Q: The target is a putative zinc-finger domain-containing protein from Actinomycetota, possibly just one domain of it.

Target sequence: MTSFADDPCAKCEELLQPFLDRELNDAERVEAEAHLSLCSYCRKRYRFEEHLRRFVRQAVVEEMAPELKARLAALRTPLF

Starting antibody Fv, each chain numbered sequentially: VH: DVQLQESGPGLVKPSQSLSLTCSVTGYSITSGSVWNWIRQFPGNKLEWMGYIYFTGSTRYNPSLKNRVSITRDTSKNQFFLKLNSVTAEDTARYYCTRLVFTFMYWGQGTLVTVSA VL: DIVMTQSQKFMSTSVGDRVSITCKASQNIDDDLAWYQQKPGQSPKLLIYSASTRNTGVPDRFTGSGSGTDFTLTINNMKSEDLADYFCQQSDEKPWTFGAGTKLELK

Co-folded model of the target and the binder:
Amino acid sequence: MTSFADDPCAKCEELLQPFLDRELNDAERVEAEAHLSLCSYCRKRYRFEEHLRRFVRQAVVEEMAPELKARLAALRTPLF
Amino acid sequence: DVQLQESGPGLVKPSQSLSLTCSVTGYSITSGSVWNWIRQFPGNKLEWMGYIYFTGSTRYNPSLKNRVSITRDTSKNQFFLKLNSVTAEDTARYYCTRLVFTFMYWGQGTLVTVSA
Amino acid sequence: DIVMTQSQKFMSTSVGDRVSITCKASQNIDDDLAWYQQKPGQSPKLLIYSASTRNTGVPDRFTGSGSGTDFTLTINNMKSEDLADYFCQQSDEKPWTFGAGTKLELK
């Protein structure tokens, strides 16, 4: 198990998917956000994955009924 | 609501040390974030001086030639700037800031004049 | 150190104009660029991050563009409340560095 103290970038990579899924507990989220403040590489990794997820979501939403599309848009909040 | 407030002497003599305090309310400086000192010279030029991370580790701008140190008192929720061997060129408005991801939050700034 | 250059120190403008403020980095910084607005007697306020993303509460007349080394902040339909100093800042590499600023003045 990787810790932020031992290898911050490796830990940040491990937390990427749970971070974007909004499943991190408060301590994990705070540590990830603090590392993202300092590390341009990790910020770019997270932004790329977040943009990819938006692209996939938009393709799926364009095939949905209008009311479901509106509900999903109302729930979605940009992370970056 | 998180607030940052700078305090310290406004006038410092050349060759002495400049010491400033940032008092933080609404968030513990050990719970997260990057805690910075940034100064603004006459003529508006901004310079990042360094930070203390929420874990206590520090990083400094090499341009300050090891004259800078940043420390904290976690029991008072404060962090400090010390700048040694000051000259008139260190006259500036000094800000403490909180960096959360890409969002920088600034205190009001305090003017420090270095004059004989 | 990455040098951030804002070639225009002053720009005269009128209400309603489209104003473009430029910033050039001395090396590629991808999109690790922020724009700040500073009004007299106030601390800087974040307008744009990641080169083109507006901060919450920033009017859509402010747009950021560019990547790599050349960046632009554009104000469409300039308003009197937009008269301020504007600074770019890179966050790609420490030490983090700022441009010298561009002051918008009313003509």

A: All structures and binding effects here are computed estimates, and none has been checked by experiment.

Q: VL Y49, a framework residue, has no consistent contact with the target. What consequence is Y49L predicted to have for binding?

A: Essentially none. The leucine only grazes target F80, probably too lightly to matter. The starting design remains the baseline.

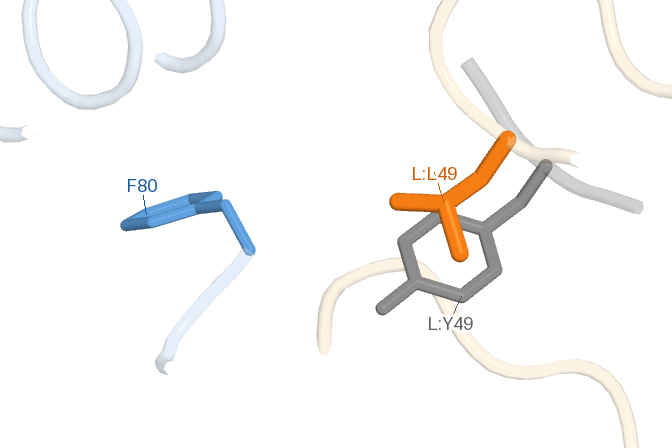
VL Y49L near target F80, with the old side chain in gray, the new one in orange and the target in blue. Throughout, dashed lines are the polar contacts of just the one model drawn; the description keeps to bonds found in a majority of the models.

Q: VH Y51, in CDR-H2, rests against target L38. Would Y51V likely compromise the antibody's hold?

A: Yes, the predicted hold weakens, so Y51 stays. Valine still reaches L38, and contacts appear elsewhere: VH V34 with target A34, VH F54 with target V30, and VL K94 with target L38. Even so, a small branched side chain probably covers L38 less fully than an aromatic ring.

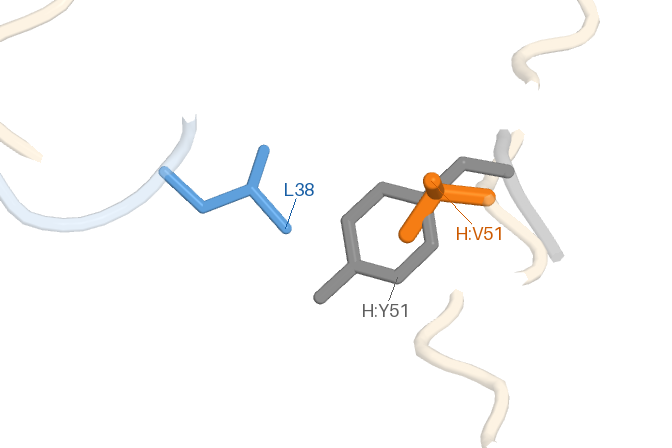
VH Y51V beside target L38.

Q: VH F101, in CDR-H3, lies against target L36 and R43, and its backbone hydrogen-bonds to target S37. Suppose someone swapped in F101L. Would that be an upgrade?

A: Yes, a predicted upgrade, and this design becomes the baseline. Leucine keeps L36 and the backbone bond, gives up R43, and meets target E33 and F80. A smaller, nonpolar side chain may settle into this largely hydrophobic spot more easily than a rigid ring.

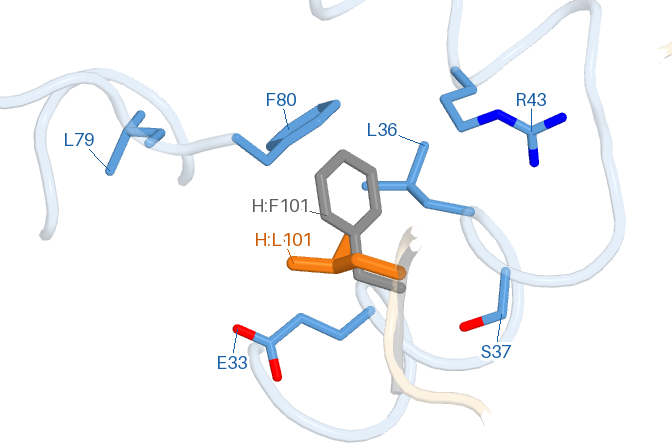
VH F101L among target E33, L36, S37, R43 and F80.

Q: VH Y53, in CDR-H2, touches target A34 and L38 and hydrogen-bonds to the backbone of target H35. What does Y53K do to predicted binding?

A: It strengthens it, so Y53K joins F101L in the baseline. Lysine retains only the L38 contact, presumably through its hydrocarbon stem. Meanwhile, VH V34 gains target A34, VH F54 gains target V30, and VL K94 settles against target L38. The neighbors may fit more closely without the ring, but the same contacts appeared with Y51V, so they cannot by themselves explain the gain.

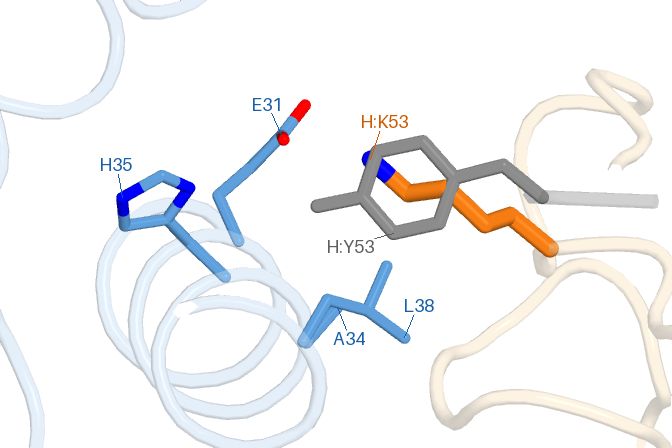
VH Y53K with target E31, A34, H35 and L38.

Q: VL D92, in CDR-L3, forms a salt bridge with target K44 and a backbone hydrogen bond to target S40. Would D92E be expected to loosen the hold?

A: Unlikely; the predicted hold stays about the same, and D92 is kept. Glutamate preserves both interactions, while VL T53 picks up a hydrogen bond to target R47. The flexible target lysine can probably reach an acid of either length.

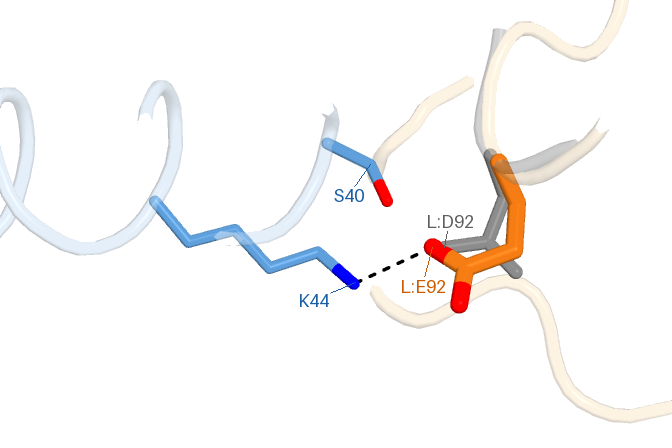
VL D92E beside target S40 and K44.

Q: VH F54, in CDR-H2, spans target V30, E31 and A34. Would swapping in F54L be an upgrade?

A: No, a predicted downgrade, and the baseline stands. Leucine touches only V30. Being hydrophobic is apparently not enough here; the broad ring seems necessary to cover this stretch of helix.

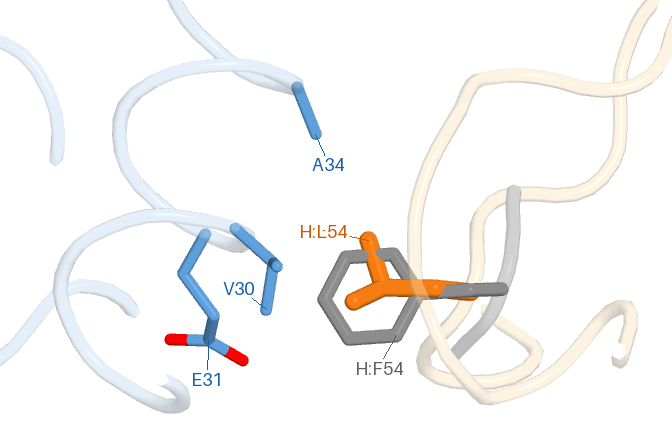
VH F54L facing target V30, E31 and A34.

Q: VL D32, in CDR-L1, makes salt bridges with target R43 and K44. What consequence is expected from D32K?

A: Predicted binding becomes far weaker, and the mutation is dropped. The antibody can no longer be placed reliably on the target, so the lysine's contacts are unknown. The likely cause is that a positive charge now faces two basic residues, replacing attraction with repulsion.

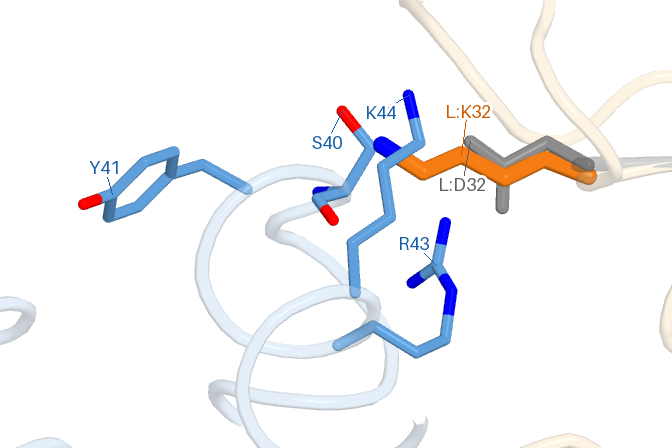
VL D32K, laid onto the earlier design's pose, near target S40, Y41, R43 and K44.

Q: VH V100, in CDR-H3, only brushes target E33 and S37. Is V100N likely to compromise the hold?

A: Probably not; the modeled hold is much the same, and V100 stays. Asparagine forms a hydrogen bond to E33. Such a bond may earn little because both partners must give up bonds to water to make it.

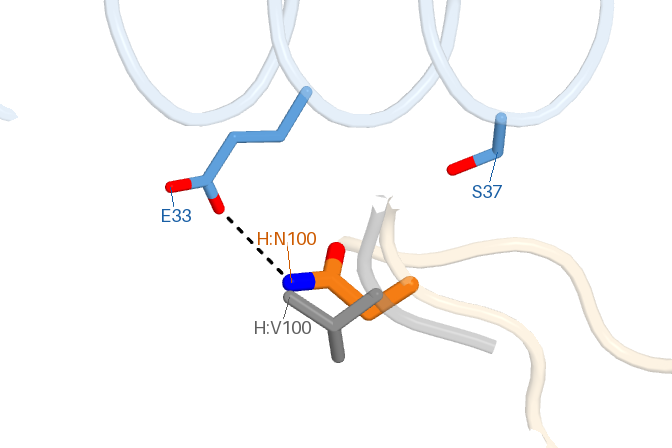
VH V100N near target E33 and S37.

Q: VL T56, in CDR-L2, makes no lasting contact with the target. Suppose it became tyrosine, T56Y. Would binding benefit?

A: No, the prediction is more of a wash, leaving the baseline as it is. Even the larger tyrosine finds no regular partner, which suggests that this position lies outside the binding surface.

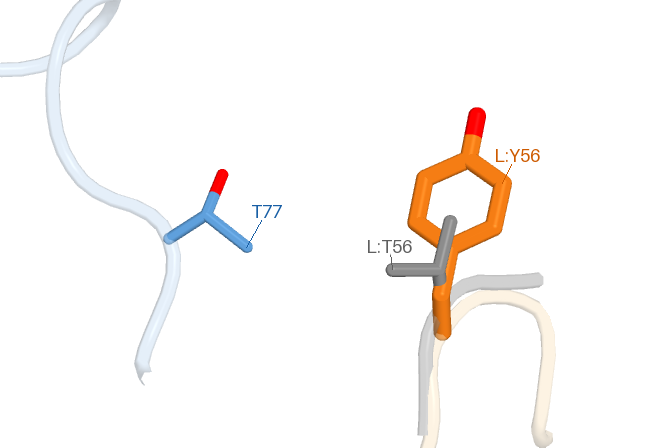
VL T56Y with target T77.

Q: VL R54, also in CDR-L2, likewise has no stable partner on the target. How would R54N affect binding?

A: Predicted binding is about unchanged, and R54 is retained. Asparagine does not engage the target either. Removing a positive charge this far from the target's basic residues seems to make little difference.

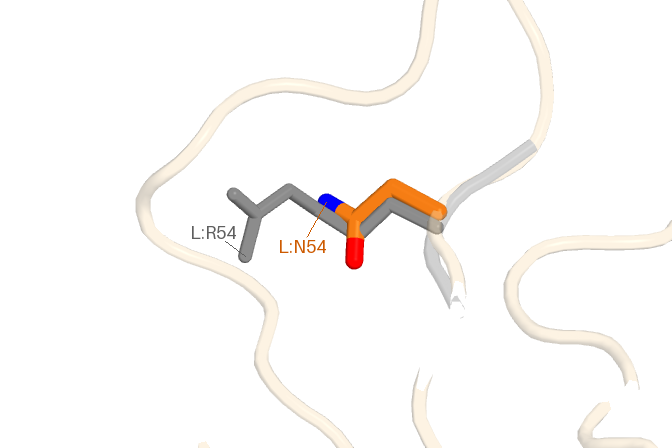
VL R54N, with no target residue close enough to be drawn.

Q: Back at VH Y51, which leans on target L38, would Y51F put the hold at risk?

A: Unlikely; the computed hold is similar, and the baseline keeps tyrosine. Phenylalanine maintains the L38 contact. Taken with the weaker valine design, this suggests that the ring does the work and the hydroxyl is dispensable.

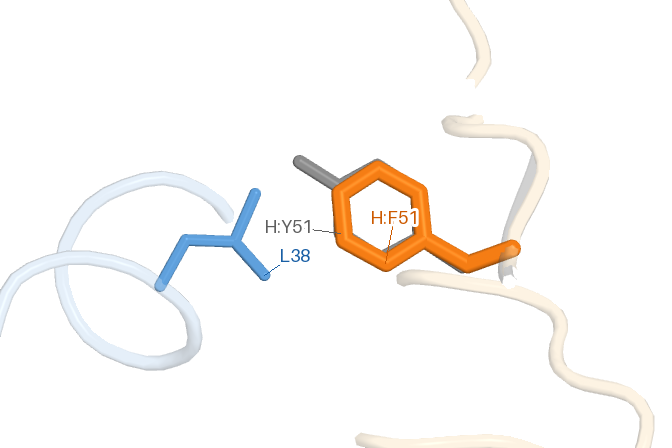
VH Y51F beside target L38.

Q: What about F54S, at the VH ring that covers target V30, E31 and A34? Would that be an upgrade?

A: No, a large predicted downgrade, so F54 stays. Serine scarcely reaches V30, and VH V34 loses its contact with target A34. Elsewhere, VH T102 meets target R43 and VL Y49 hydrogen-bonds to the backbone of target F80, but these do not compensate. A small polar side chain probably leaves bare the patch that leucine could still partly cover.

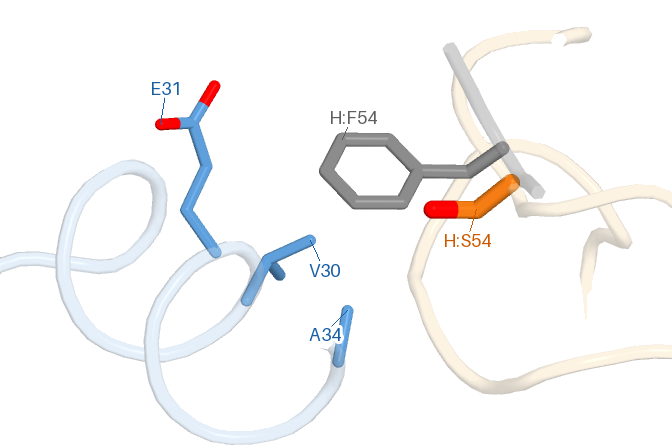
VH F54S facing target V30, E31 and A34.

Q: VL S50, in CDR-L2, touches target R47 and hydrogen-bonds to it. What does S50W mean for predicted binding?

A: Little changes, and S50 is kept. Tryptophan loses the hydrogen bond but lies against target R43, K44 and R47. Aromatic rings often sit well against arginine and lysine, and the added surface may roughly offset the lost bond.

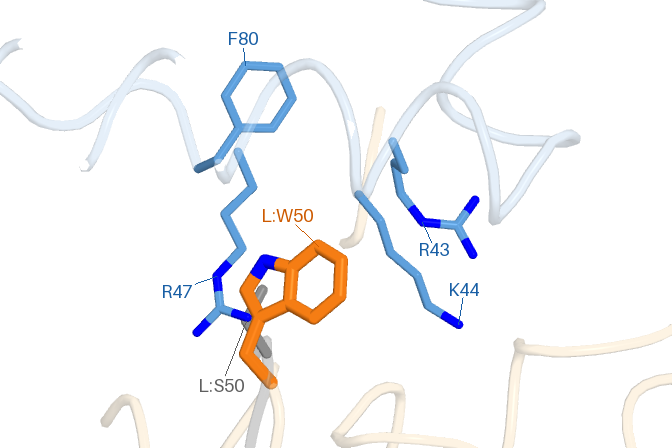
VL S50W among target R43, K44, R47 and F80.

Q: In the current baseline, VH L101 contacts target F19, E33, L36 and F80, with a backbone hydrogen bond to target S37. Would L101F, restoring the original residue now that VH K53 is present, compromise the hold?

A: Yes, the predicted hold is far weaker, so leucine stays. Phenylalanine touches the same residues and keeps the backbone bond, so the contacts do not explain the drop. The ring may fit the space less comfortably. With either tyrosine or lysine at VH 53, the predictions prefer leucine here.

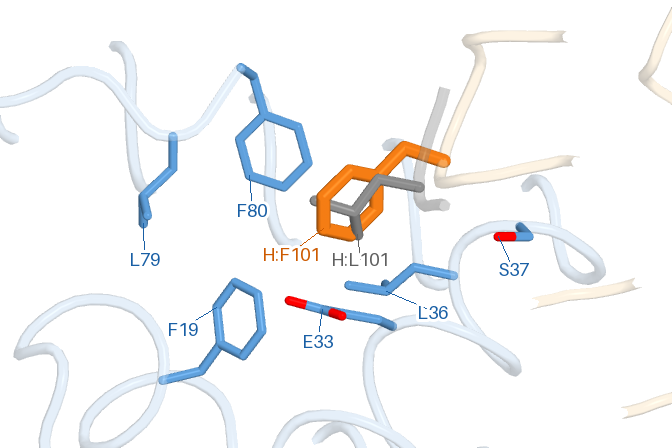
VH L101F among target F19, E33, L36, S37 and F80.

Q: VL Y49 now rests against target F80 in the baseline. Suppose someone swapped in Y49F. Would that improve binding?

A: No, it is predicted to come out about even, and Y49 remains. Phenylalanine touches target P78, L79 and F80, and VL D32 adds a salt bridge to target R47. The loop at the end of the target may be too mobile to reward extra contact, which would also fit the neutral result for Y49L.

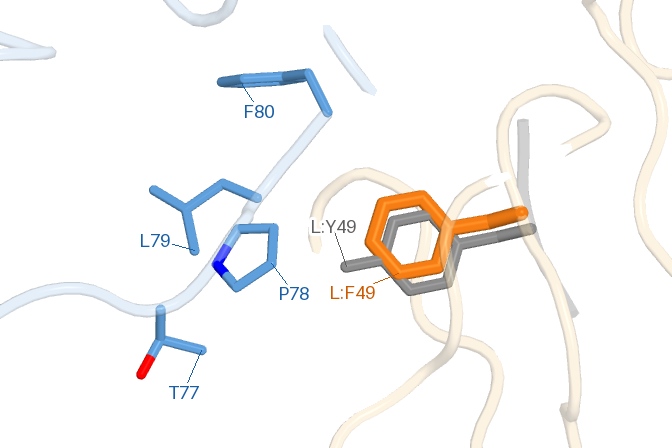
VL Y49F alongside target T77, P78, L79 and F80.

Q: Returning to VH V100 and its slight contact with target E33 and S37, what consequence would V100F have?

A: Predicted binding becomes weaker, and the mutation is not kept. The ring presses against E33, while VH V34 loses target A34. Since asparagine was tolerated, bulk is the likely problem: the ring may crowd the acidic side chain and nudge the target helix away.

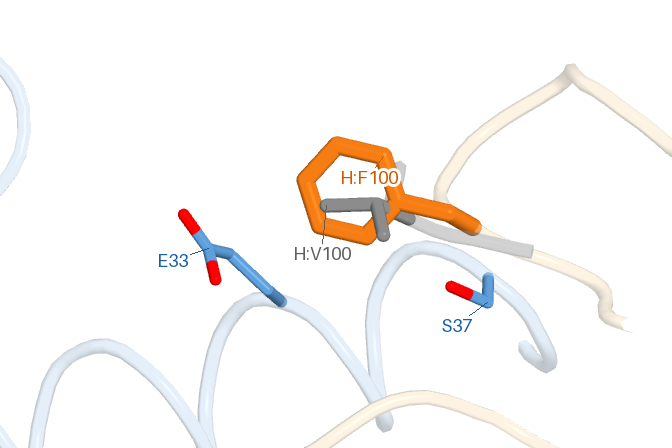
VH V100F near target E33 and S37.

Q: VH Y27, in CDR-H1, just skims target V30. Would Y27F be likely to weaken the hold?

A: Unlikely; the predicted hold hardly shifts, and Y27 stays. Phenylalanine has no persistent contact with the target, but the original contact was probably too faint to be missed.

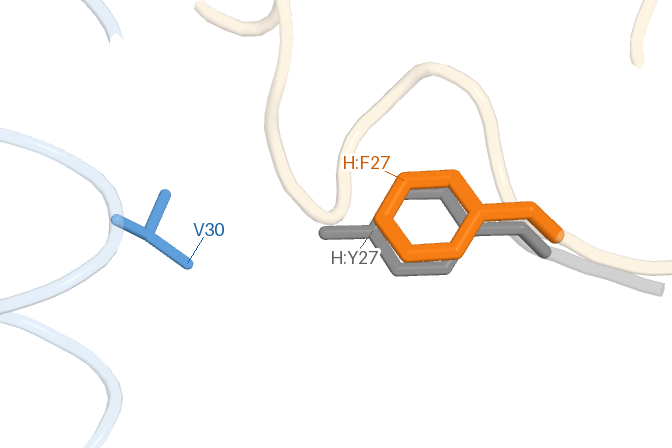
VH Y27F near target V30.

Q: Suppose VH F54, lying across target V30, E31 and A34, were changed by F54M. Would that be an upgrade?

A: No, a predicted downgrade, and the baseline keeps F54. Methionine reaches V30 and E31 but misses A34. As with leucine, a nonpolar chain seems only a partial substitute for the ring's broad, flat face.

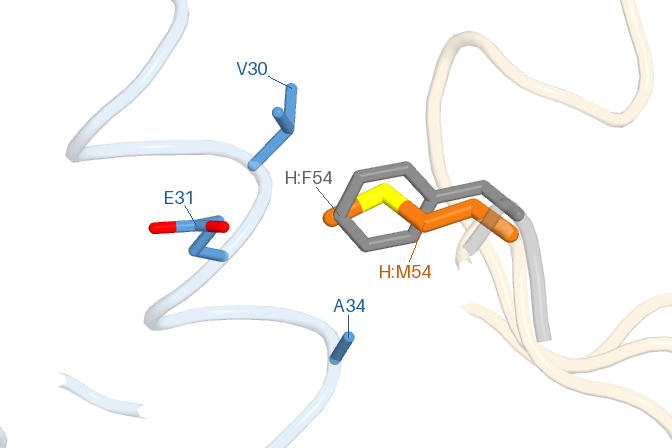
VH F54M facing target V30, E31 and A34.

Q: Which design is best overall?

A: The one carrying VH F101L + Y53K. It is predicted to bind far better than the starting design, though confidence in its modeled interface is only moderate.

Final sequence: VH: DVQLQESGPGLVKPSQSLSLTCSVTGYSITSGSVWNWIRQFPGNKLEWMGYIKFTGSTRYNPSLKNRVSITRDTSKNQFFLKLNSVTAEDTARYYCTRLVLTFMYWGQGTLVTVSA VL: DIVMTQSQKFMSTSVGDRVSITCKASQNIDDDLAWYQQKPGQSPKLLIYSASTRNTGVPDRFTGSGSGTDFTLTINNMKSEDLADYFCQQSDEKPWTFGAGTKLELK

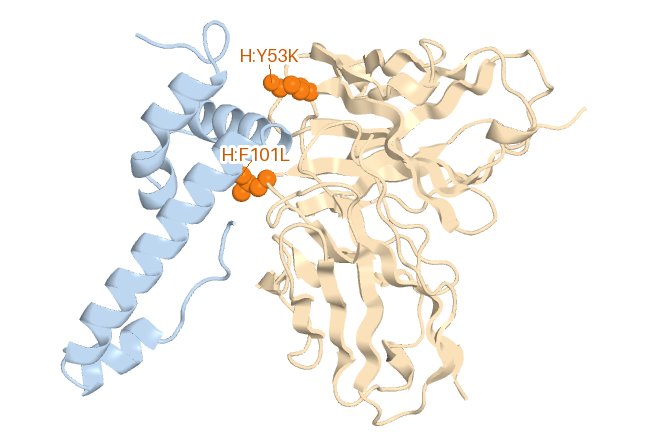
The whole final complex, with the target in pale blue, the antibody in pale orange and the side chains that differ from the start as orange spheres.

Q: What does this target want from a binder?

A: The predictions favor fitted nonpolar side chains on one part of the site and acids on the other. VH 54 does best with phenylalanine across target V30, E31 and A34. VH 51 needs an aromatic ring, tyrosine or phenylalanine, against target L38, which VH V34, VH K53, VL K94 and VL W96 also surround. Lysine is favored over tyrosine at VH 53, for reasons that remain unclear. VH 101 prefers leucine among target F19, E33, L36 and F80, with its backbone bonded to target S37.

Target R43, K44 and R47 are met by VL D30, D31, D32 and D92. The predictions support keeping the acid at VL 32 and accept either acid at VL 92; D30 and D31 were not varied. The mutations at VL 49, 50, 54 and 56 and at VH 27 make little predicted difference, even when they add contacts.

The modeled results argue against a positive charge at VL 32, a small side chain such as valine at VH 51, losing the ring at VH 54, and phenylalanine at VH 100 or 101.